# Side-chain preferences of a minibinder against a bacterial DNA-binding protein

The target is a bacterial DNA-binding protein, or possibly one domain of it: MTTRIKPIRIPSDVSQLPLDYPFGNRVSESLEEYAKRQGMSIGAIKKRADRGQLPILQDGPGAPREVNLYALFLQARYQAERYVTMTLA

The starting design is a 65-residue minibinder: SSEDKDYILSLIKEKYTQKFLNLLILAKFGMPLSSKKAKKKIKKEAKKIQKDAKKEVKEVRKAFQ

Modelled complex:
């Protein structure tokens, strides 16, 4: 069963990024950069994006899709919070 | 002092949430972790963090009995 991820708006000011944010001022990267860093093929990453399994930024019709790094970080933090909560229940 | 217990537990939850977040960032963004050895090490570290978290919460709850 495929789980879709809702778009998460990036902050308009870099001072609004979380203090533990690991990507400096970058909020996005190309699908190719993400695939390289993950050790996956570009085709696999495109499939994840097409299925709504990877948060995407697109600056309008015709603009290239990019990975929303801000959303990925927030999802990782949410997953960590849930994991701790369930572990300690 | 039940509100003191809840506050202390919230600090513990935040501490271990940060530890899991750091591990998730390493696994997902820090380097390509396609090797079976690296994946096993990540899994082992996650279990250790879980064990330490359970121990610390148990100690706090005992202290506030």

The site is mostly helical. The binder's first helix lies along a largely nonpolar stretch of the target, from Leu72 to Leu88, and also reaches target loop residues Asp20, Pro22 and Phe23 and the helical pair Arg37 and Gln38. Its second helix meets target Thr87 and Leu88. All structures here are predicted, and every binding outcome is computed from them rather than measured.

Each variant is built on the running best and compared with it. Substitutions always refer to the binder.

## 1. Phe29→Gln

With Phe29→Gln, computed binding goes down. In the starting design, this first-helix phenylalanine rests against target Phe23, Arg37 and Leu72, whereas the variant cannot be placed reliably. A polar amide is probably a poor replacement for the ring's broad nonpolar face.

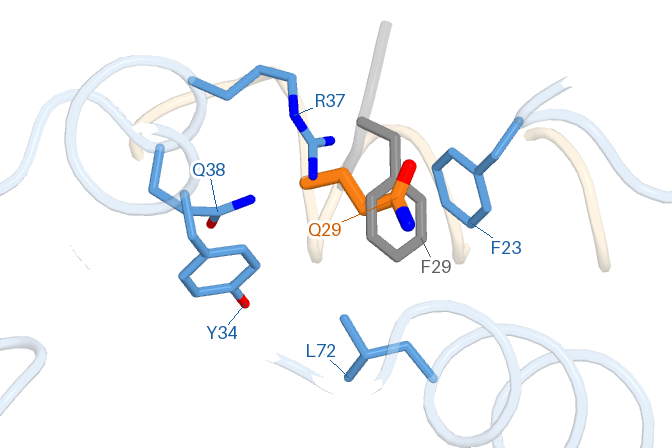
Phe29→Gln is shown with the old side chain in gray, the new one in orange, and target Phe23, Tyr34, Arg37, Gln38 and Leu72 in blue. In every panel, a dashed line is a polar contact in that particular model; some don't hold up in repeat predictions, and the text doesn't count them.

## 2. Leu21→Val + Lys54→Gly

The pair Leu21→Val + Lys54→Gly is predicted to be deleterious. Binder Leu21, in the first helix, contacts target Phe73, Ala76 and Arg77, while Lys54, in the second, meets target Thr87. No dependable arrangement emerges for the variant. Valine's shorter reach or glycine's weak helix propensity could be responsible, but their effects cannot be separated.

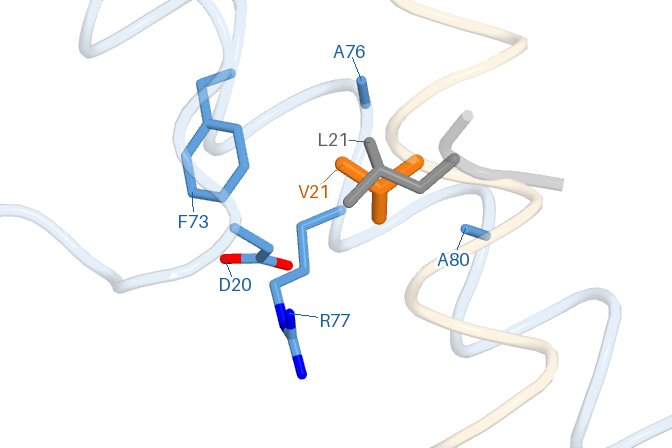
Leu21→Val is shown beside target Phe73, Ala76 and Arg77.

## 3. Ile25→His

Ile25→His makes the design less likely to bind, by the model. The first-helix isoleucine leans on target Pro22, and with histidine the binder's position becomes uncertain. The nonpolar proline ring plausibly prefers an aliphatic neighbour to a polar imidazole.

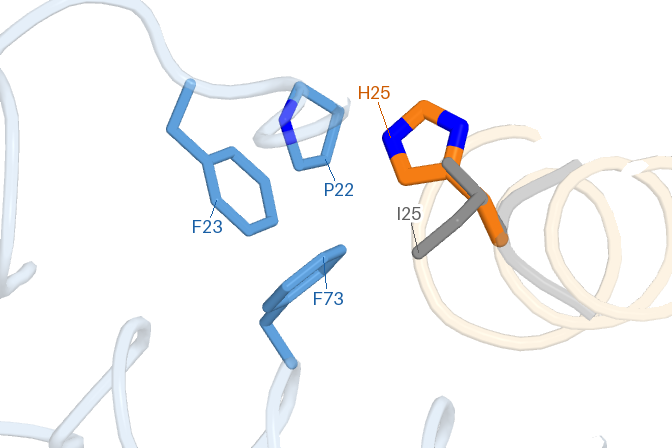
Ile25→His appears with target Pro22, Phe23 and Phe73.

## 4. Leu33→Gln

The modelled interface improves with Leu33→Gln. Leucine, in the binder's loop, has no consistent partner on the target. Glutamine lies against target Gln38 and hydrogen-bonds to it, both backbone to backbone and through its side chain. An amide can donate and accept hydrogen bonds, which probably helps it anchor the loop. This variant becomes the running best.

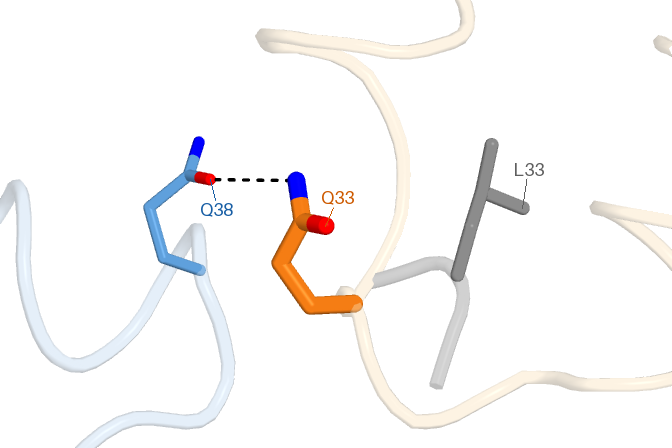
Leu33→Gln is drawn next to target Gln38.

## 5. Lys13→Leu

Lys13→Leu lowers computed binding. In the running best, this first-helix lysine touches target Val84 and hydrogen-bonds to Thr85. Leucine offers nonpolar surface but no side-chain donor, which may explain why the model finds no convincing complex.

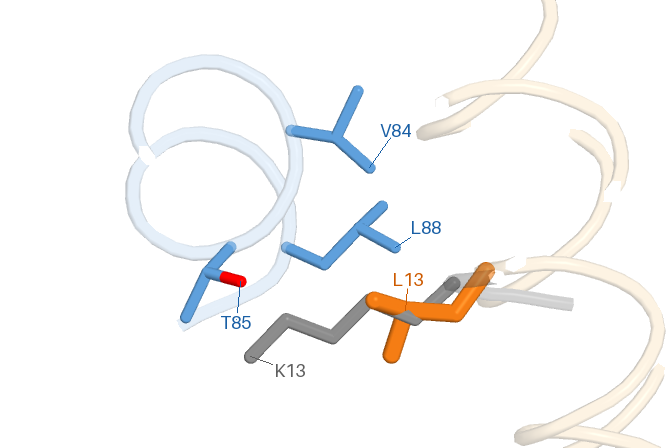
Lys13→Leu is shown with target Val84, Thr85 and Leu88.

## 6. Phe29→Glu

After Phe29→Glu, the modelled interface deteriorates. Phenylalanine sits against target Phe23, Arg37 and Leu72, with a backbone hydrogen bond to Arg37; the glutamate variant has no trustworthy placement. Although a carboxylate could in principle pair with the arginine, both this result and the glutamine one suggest that aromatic packing matters more here.

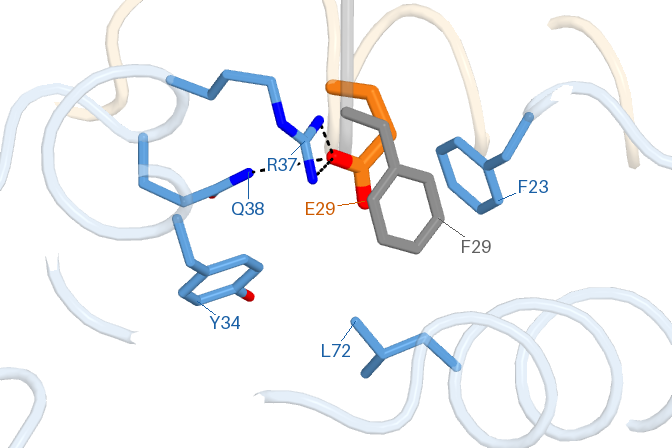
Phe29→Glu appears among target Phe23, Arg37 and Leu72.

## 7. Leu21→Met

Leu21→Met is predicted to be deleterious. Methionine preserves the contacts with target Phe73 and Arg77, but reaches Asp20 in place of Ala76. Exchanging a small nonpolar partner for a carboxylate, with which methionine cannot form a salt bridge, seems a poor trade.

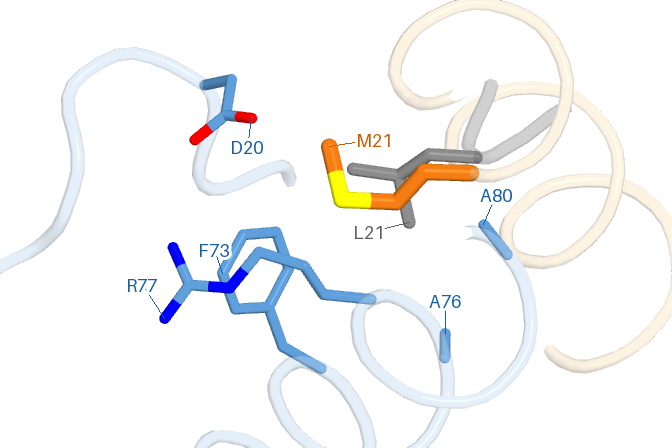
Leu21→Met is shown with target Asp20, Phe73, Ala76 and Arg77.

## 8. Leu21→Pro + Lys28→Ile

With Leu21→Pro + Lys28→Ile, computed binding goes down sharply. Beforehand, the leucine contacts target Phe73, Ala76 and Arg77, and the lysine makes a backbone hydrogen bond to target Gln38. Afterwards, the binder has no reliable position. Proline lacks an amide hydrogen and may disrupt the first helix, which holds both residues, though neither substitution is tested alone.

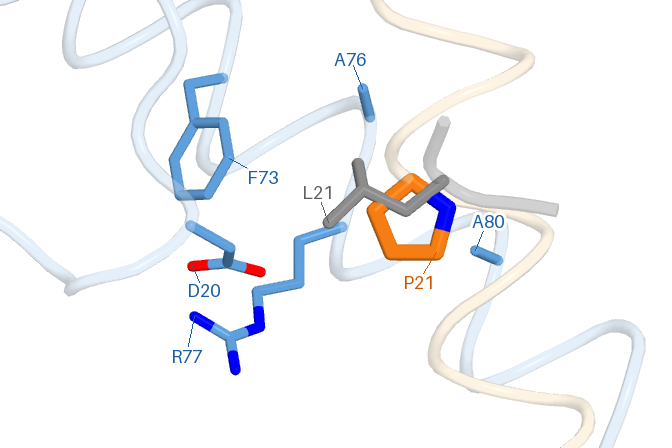
Leu21→Pro is drawn beside target Phe73, Ala76 and Arg77.

## 9. Tyr16→Ser

By the model, the Tyr16→Ser variant is less likely to bind. The first-helix tyrosine only grazes target Val84, whereas serine makes contact with it, and binder Ala53 gains a contact with target Leu88. These changes do not explain the decline.

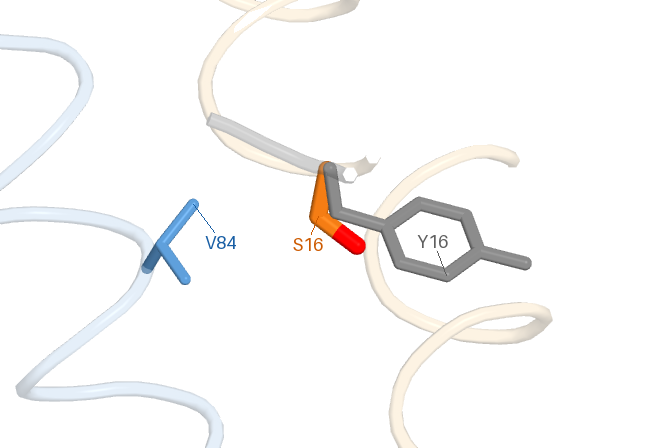
Tyr16→Ser appears next to target Val84.

## 10. Gln50→Arg

Gln50→Arg is predicted to be neutral. The second-helix glutamine both touches target Thr87 and hydrogen-bonds to it. Arginine retains only the packing, while binder Phe29 gains a contact with target Tyr34. The hydrogen bond appears dispensable or compensated, and the running best keeps glutamine.

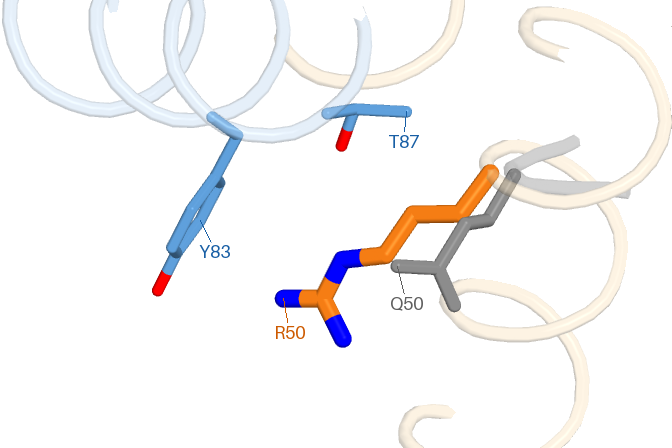
Gln50→Arg is shown with target Tyr83 and Thr87.

## 11. Gln50→Ile

Computed binding stays about level with Gln50→Ile. Isoleucine gives up the hydrogen bond and lies against target Tyr83 and Thr87. Binder Ala53 and Lys54 gain contacts with target Leu88, while Lys54 leaves target Thr87 and binder Lys13 and Phe20 leave target Val84. Gains and losses may cancel, and the substitution is not carried forward.

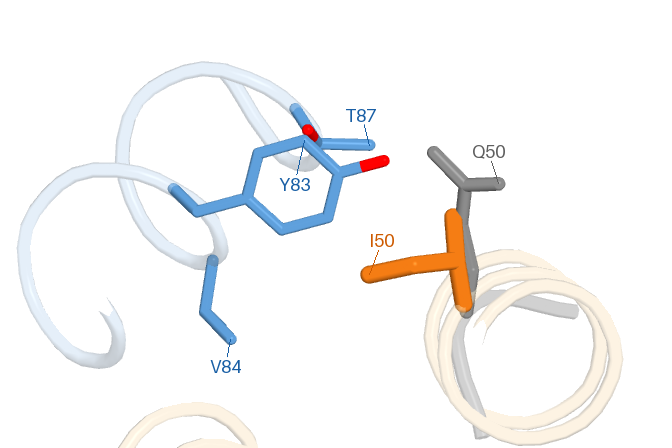
Gln50→Ile is drawn with target Tyr83, Val84 and Thr87.

## 12. Leu21→Ile

The modelled interface deteriorates with Leu21→Ile. Leucine's fit against target Phe73, Ala76 and Arg77 gives way to an uncertain complex. Since the two residues are isomers, shape is the likely cause: isoleucine branches next to the backbone, as does the valine tried earlier, which restricts its orientation on a helix.

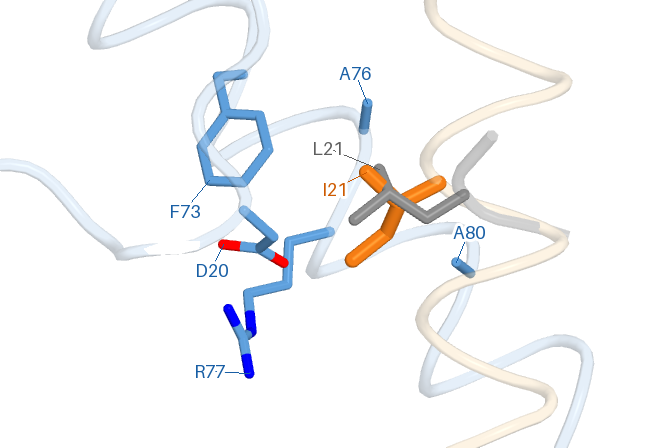
Leu21→Ile appears beside target Phe73, Ala76 and Arg77.

## 13. Phe20→Met + Leu24→Met

Together, Phe20→Met + Leu24→Met leave computed binding essentially unchanged. In the first helix, Met20 keeps phenylalanine's contacts with target Ala80, Tyr83 and Val84. Met24 retains target Ala76 but exchanges Gln79 and Ala80 for Tyr83.

Elsewhere, binder Tyr16 replaces Lys13 against target Val84, binder Gln50 hydrogen-bonds to the backbone of target Tyr83, and binder Thr17 loses target Ala80. Flexible nonpolar side chains seem adequate here, but the pair is not adopted.

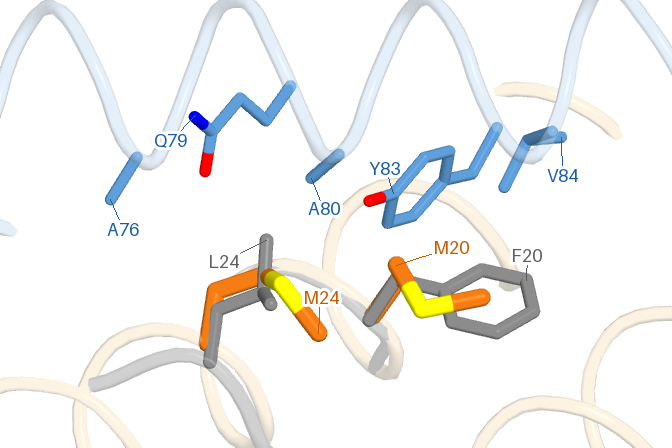
Phe20→Met + Leu24→Met are shown with target Ala76, Gln79, Ala80, Tyr83 and Val84.

## 14. Leu21→Lys

The Leu21→Lys variant is about as likely to bind as the running best, by the model. Lysine maintains the contacts with target Phe73, Ala76 and Arg77, and adds a salt bridge to Asp20 and a hydrogen bond to its backbone. Binder Phe29 gains target Tyr34, while binder Gln50 loses its hydrogen bond to target Thr87. Lysine's hydrocarbon stem probably stands in for leucine while its charged tip finds a partner. The running best retains leucine.

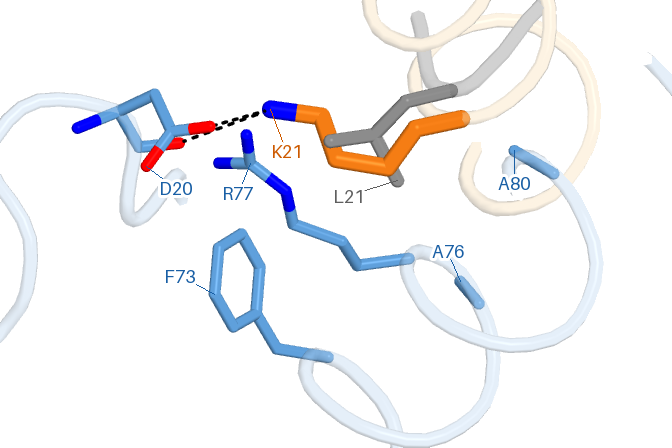
Leu21→Lys is drawn with target Asp20, Phe73, Ala76 and Arg77.

## 15. Leu24→Trp

Leu24→Trp is predicted to be deleterious. Leucine spans target Ala76, Gln79 and Ala80, but tryptophan keeps only Ala76, and a new contact between binder Phe29 and target Tyr34 does not make up the difference. The indole may be too bulky to settle against this part of the helix.

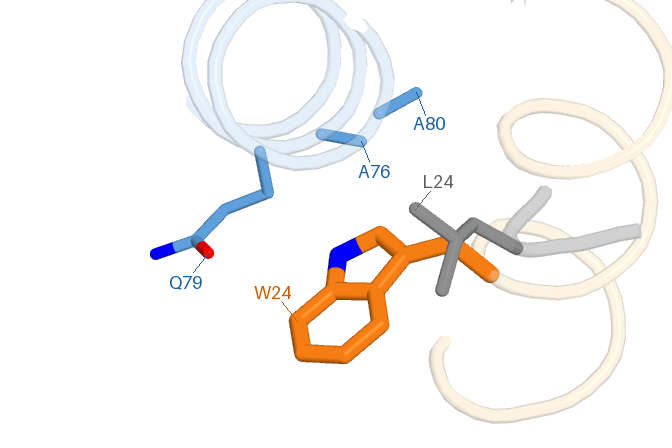
Leu24→Trp appears with target Ala76, Gln79 and Ala80.

## 16. Leu24→Phe

Leu24→Phe is predicted to be beneficial. Phenylalanine retains target Ala76, Gln79 and Ala80 and extends to Tyr83. Binder Lys28 and Phe29 gain contacts with target Gln75 and Leu69, respectively, although binder Thr17 loses target Ala80 and Glu81. A single ring seems to fill the space above the small alanines better than leucine, methionine or tryptophan. The substitution joins Gln33 in the running best.

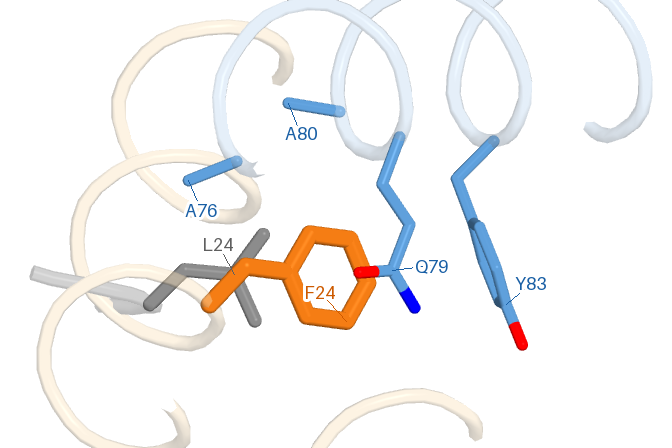
Leu24→Phe is shown with target Ala76, Gln79, Ala80 and Tyr83.

## 17. Leu21→Phe + Phe29→Tyr

With Leu21→Phe + Phe29→Tyr, computed binding goes up greatly. Binder Phe21 keeps target Phe73, Ala76 and Arg77 and adds Pro22. Binder Tyr29 stays against target Phe23, Arg37 and Leu69, loses Leu72, and makes backbone hydrogen bonds to Gln38 as well as Arg37.

Nearby, binder Ile25 moves from target Phe73 to Ala76, and binder Met31 gains a backbone hydrogen bond to target Gln38 as binder Lys28 loses its own. Broader aromatic packing and rearranged hydrogen bonds may both contribute, but neither substitution can be credited alone. Both enter the running best.

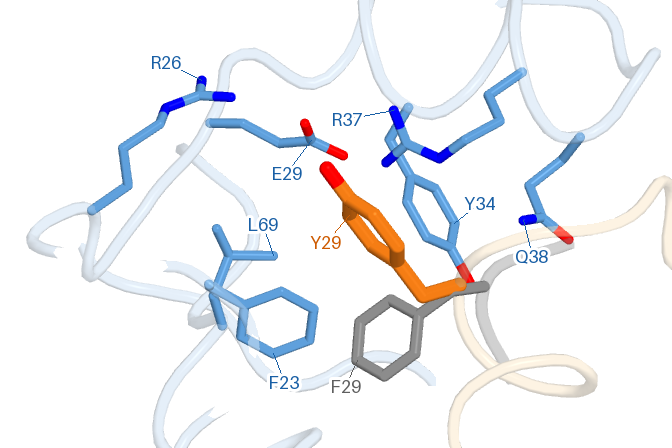
Phe29→Tyr is drawn among target Phe23, Tyr34, Arg37, Gln38 and Leu69.

## 18. Phe20→Tyr + Tyr29→Pro

With Phe20→Tyr + Tyr29→Pro, the modelled interface deteriorates severely. Binder Tyr20 preserves the contacts with target Ala80, Tyr83 and Val84 and adds a hydrogen bond to Thr87. Binder Pro29, however, keeps none of tyrosine's packing or hydrogen bonds.

The binder also shifts: its Ile25 moves from target Pro22 to Phe23, its Lys28 leaves target Tyr34 and Gln75 for Gln38, and its Ala46 meets target Tyr83. Loss of the ring at position 29 would fit the earlier results there, although this pair does not isolate it. Neither substitution is kept.

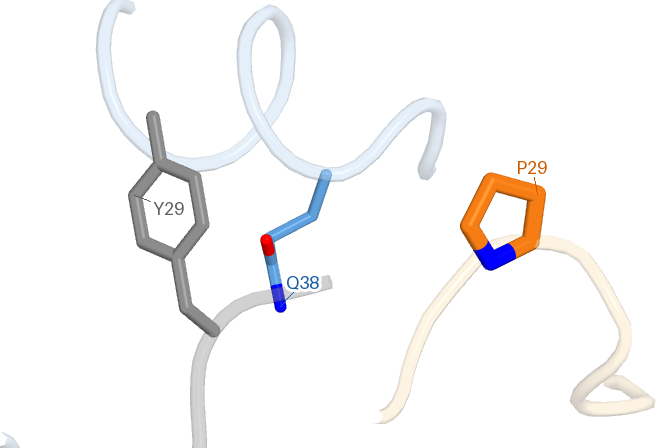
Tyr29→Pro is shown near target Gln38, with the old binder laid onto the new pose.

## The resulting design

The overall best is variant 17, which carries Leu21→Phe + Leu24→Phe + Phe29→Tyr + Leu33→Gln and is, by the model, far more likely to bind than the starting design.

Its sequence is: SSEDKDYILSLIKEKYTQKFFNLFILAKYGMPQSSKKAKKKIKKEAKKIQKDAKKEVKEVRKAFQ

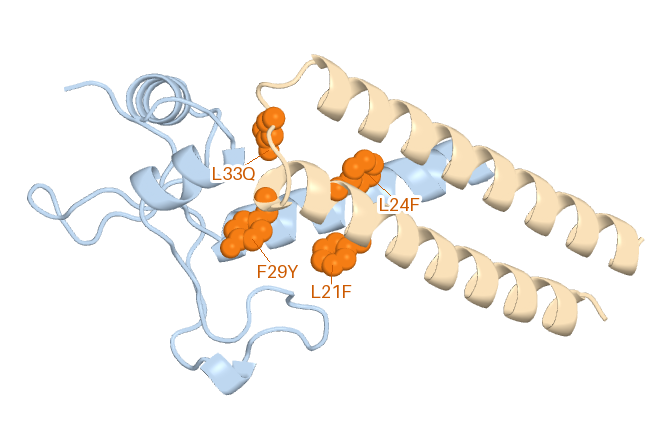
The whole final complex is shown with the target in pale blue, the binder in pale orange, and the side chains that differ from the start as orange spheres.

The predictions favor an aromatic face on the binder's first helix. Phe20 and Phe24 cover the target helix around Ala80 and Tyr83, Phe21 bridges target Pro22 and Phe73, and Tyr29 meets target Phe23, Arg37 and Leu69. Between them, nonpolar Ile25 suits target Pro22 and Ala76. At the edges, the predictions favor a loop glutamine at binder position 33, hydrogen-bonded to target Gln38 and Arg48, and retention of binder Lys13 and Tyr16. Second-helix residues Gln50, Lys54 and Val57 cover target Thr87 and Leu88, with position 50 also tolerating arginine or isoleucine.

The same predictions argue against glutamine or glutamate at binder position 29, histidine at 25, tryptophan at 24, and methionine or isoleucine at 21. Valine at 21 and prolines in the first helix also look unfavorable, though that evidence comes only from paired substitutions.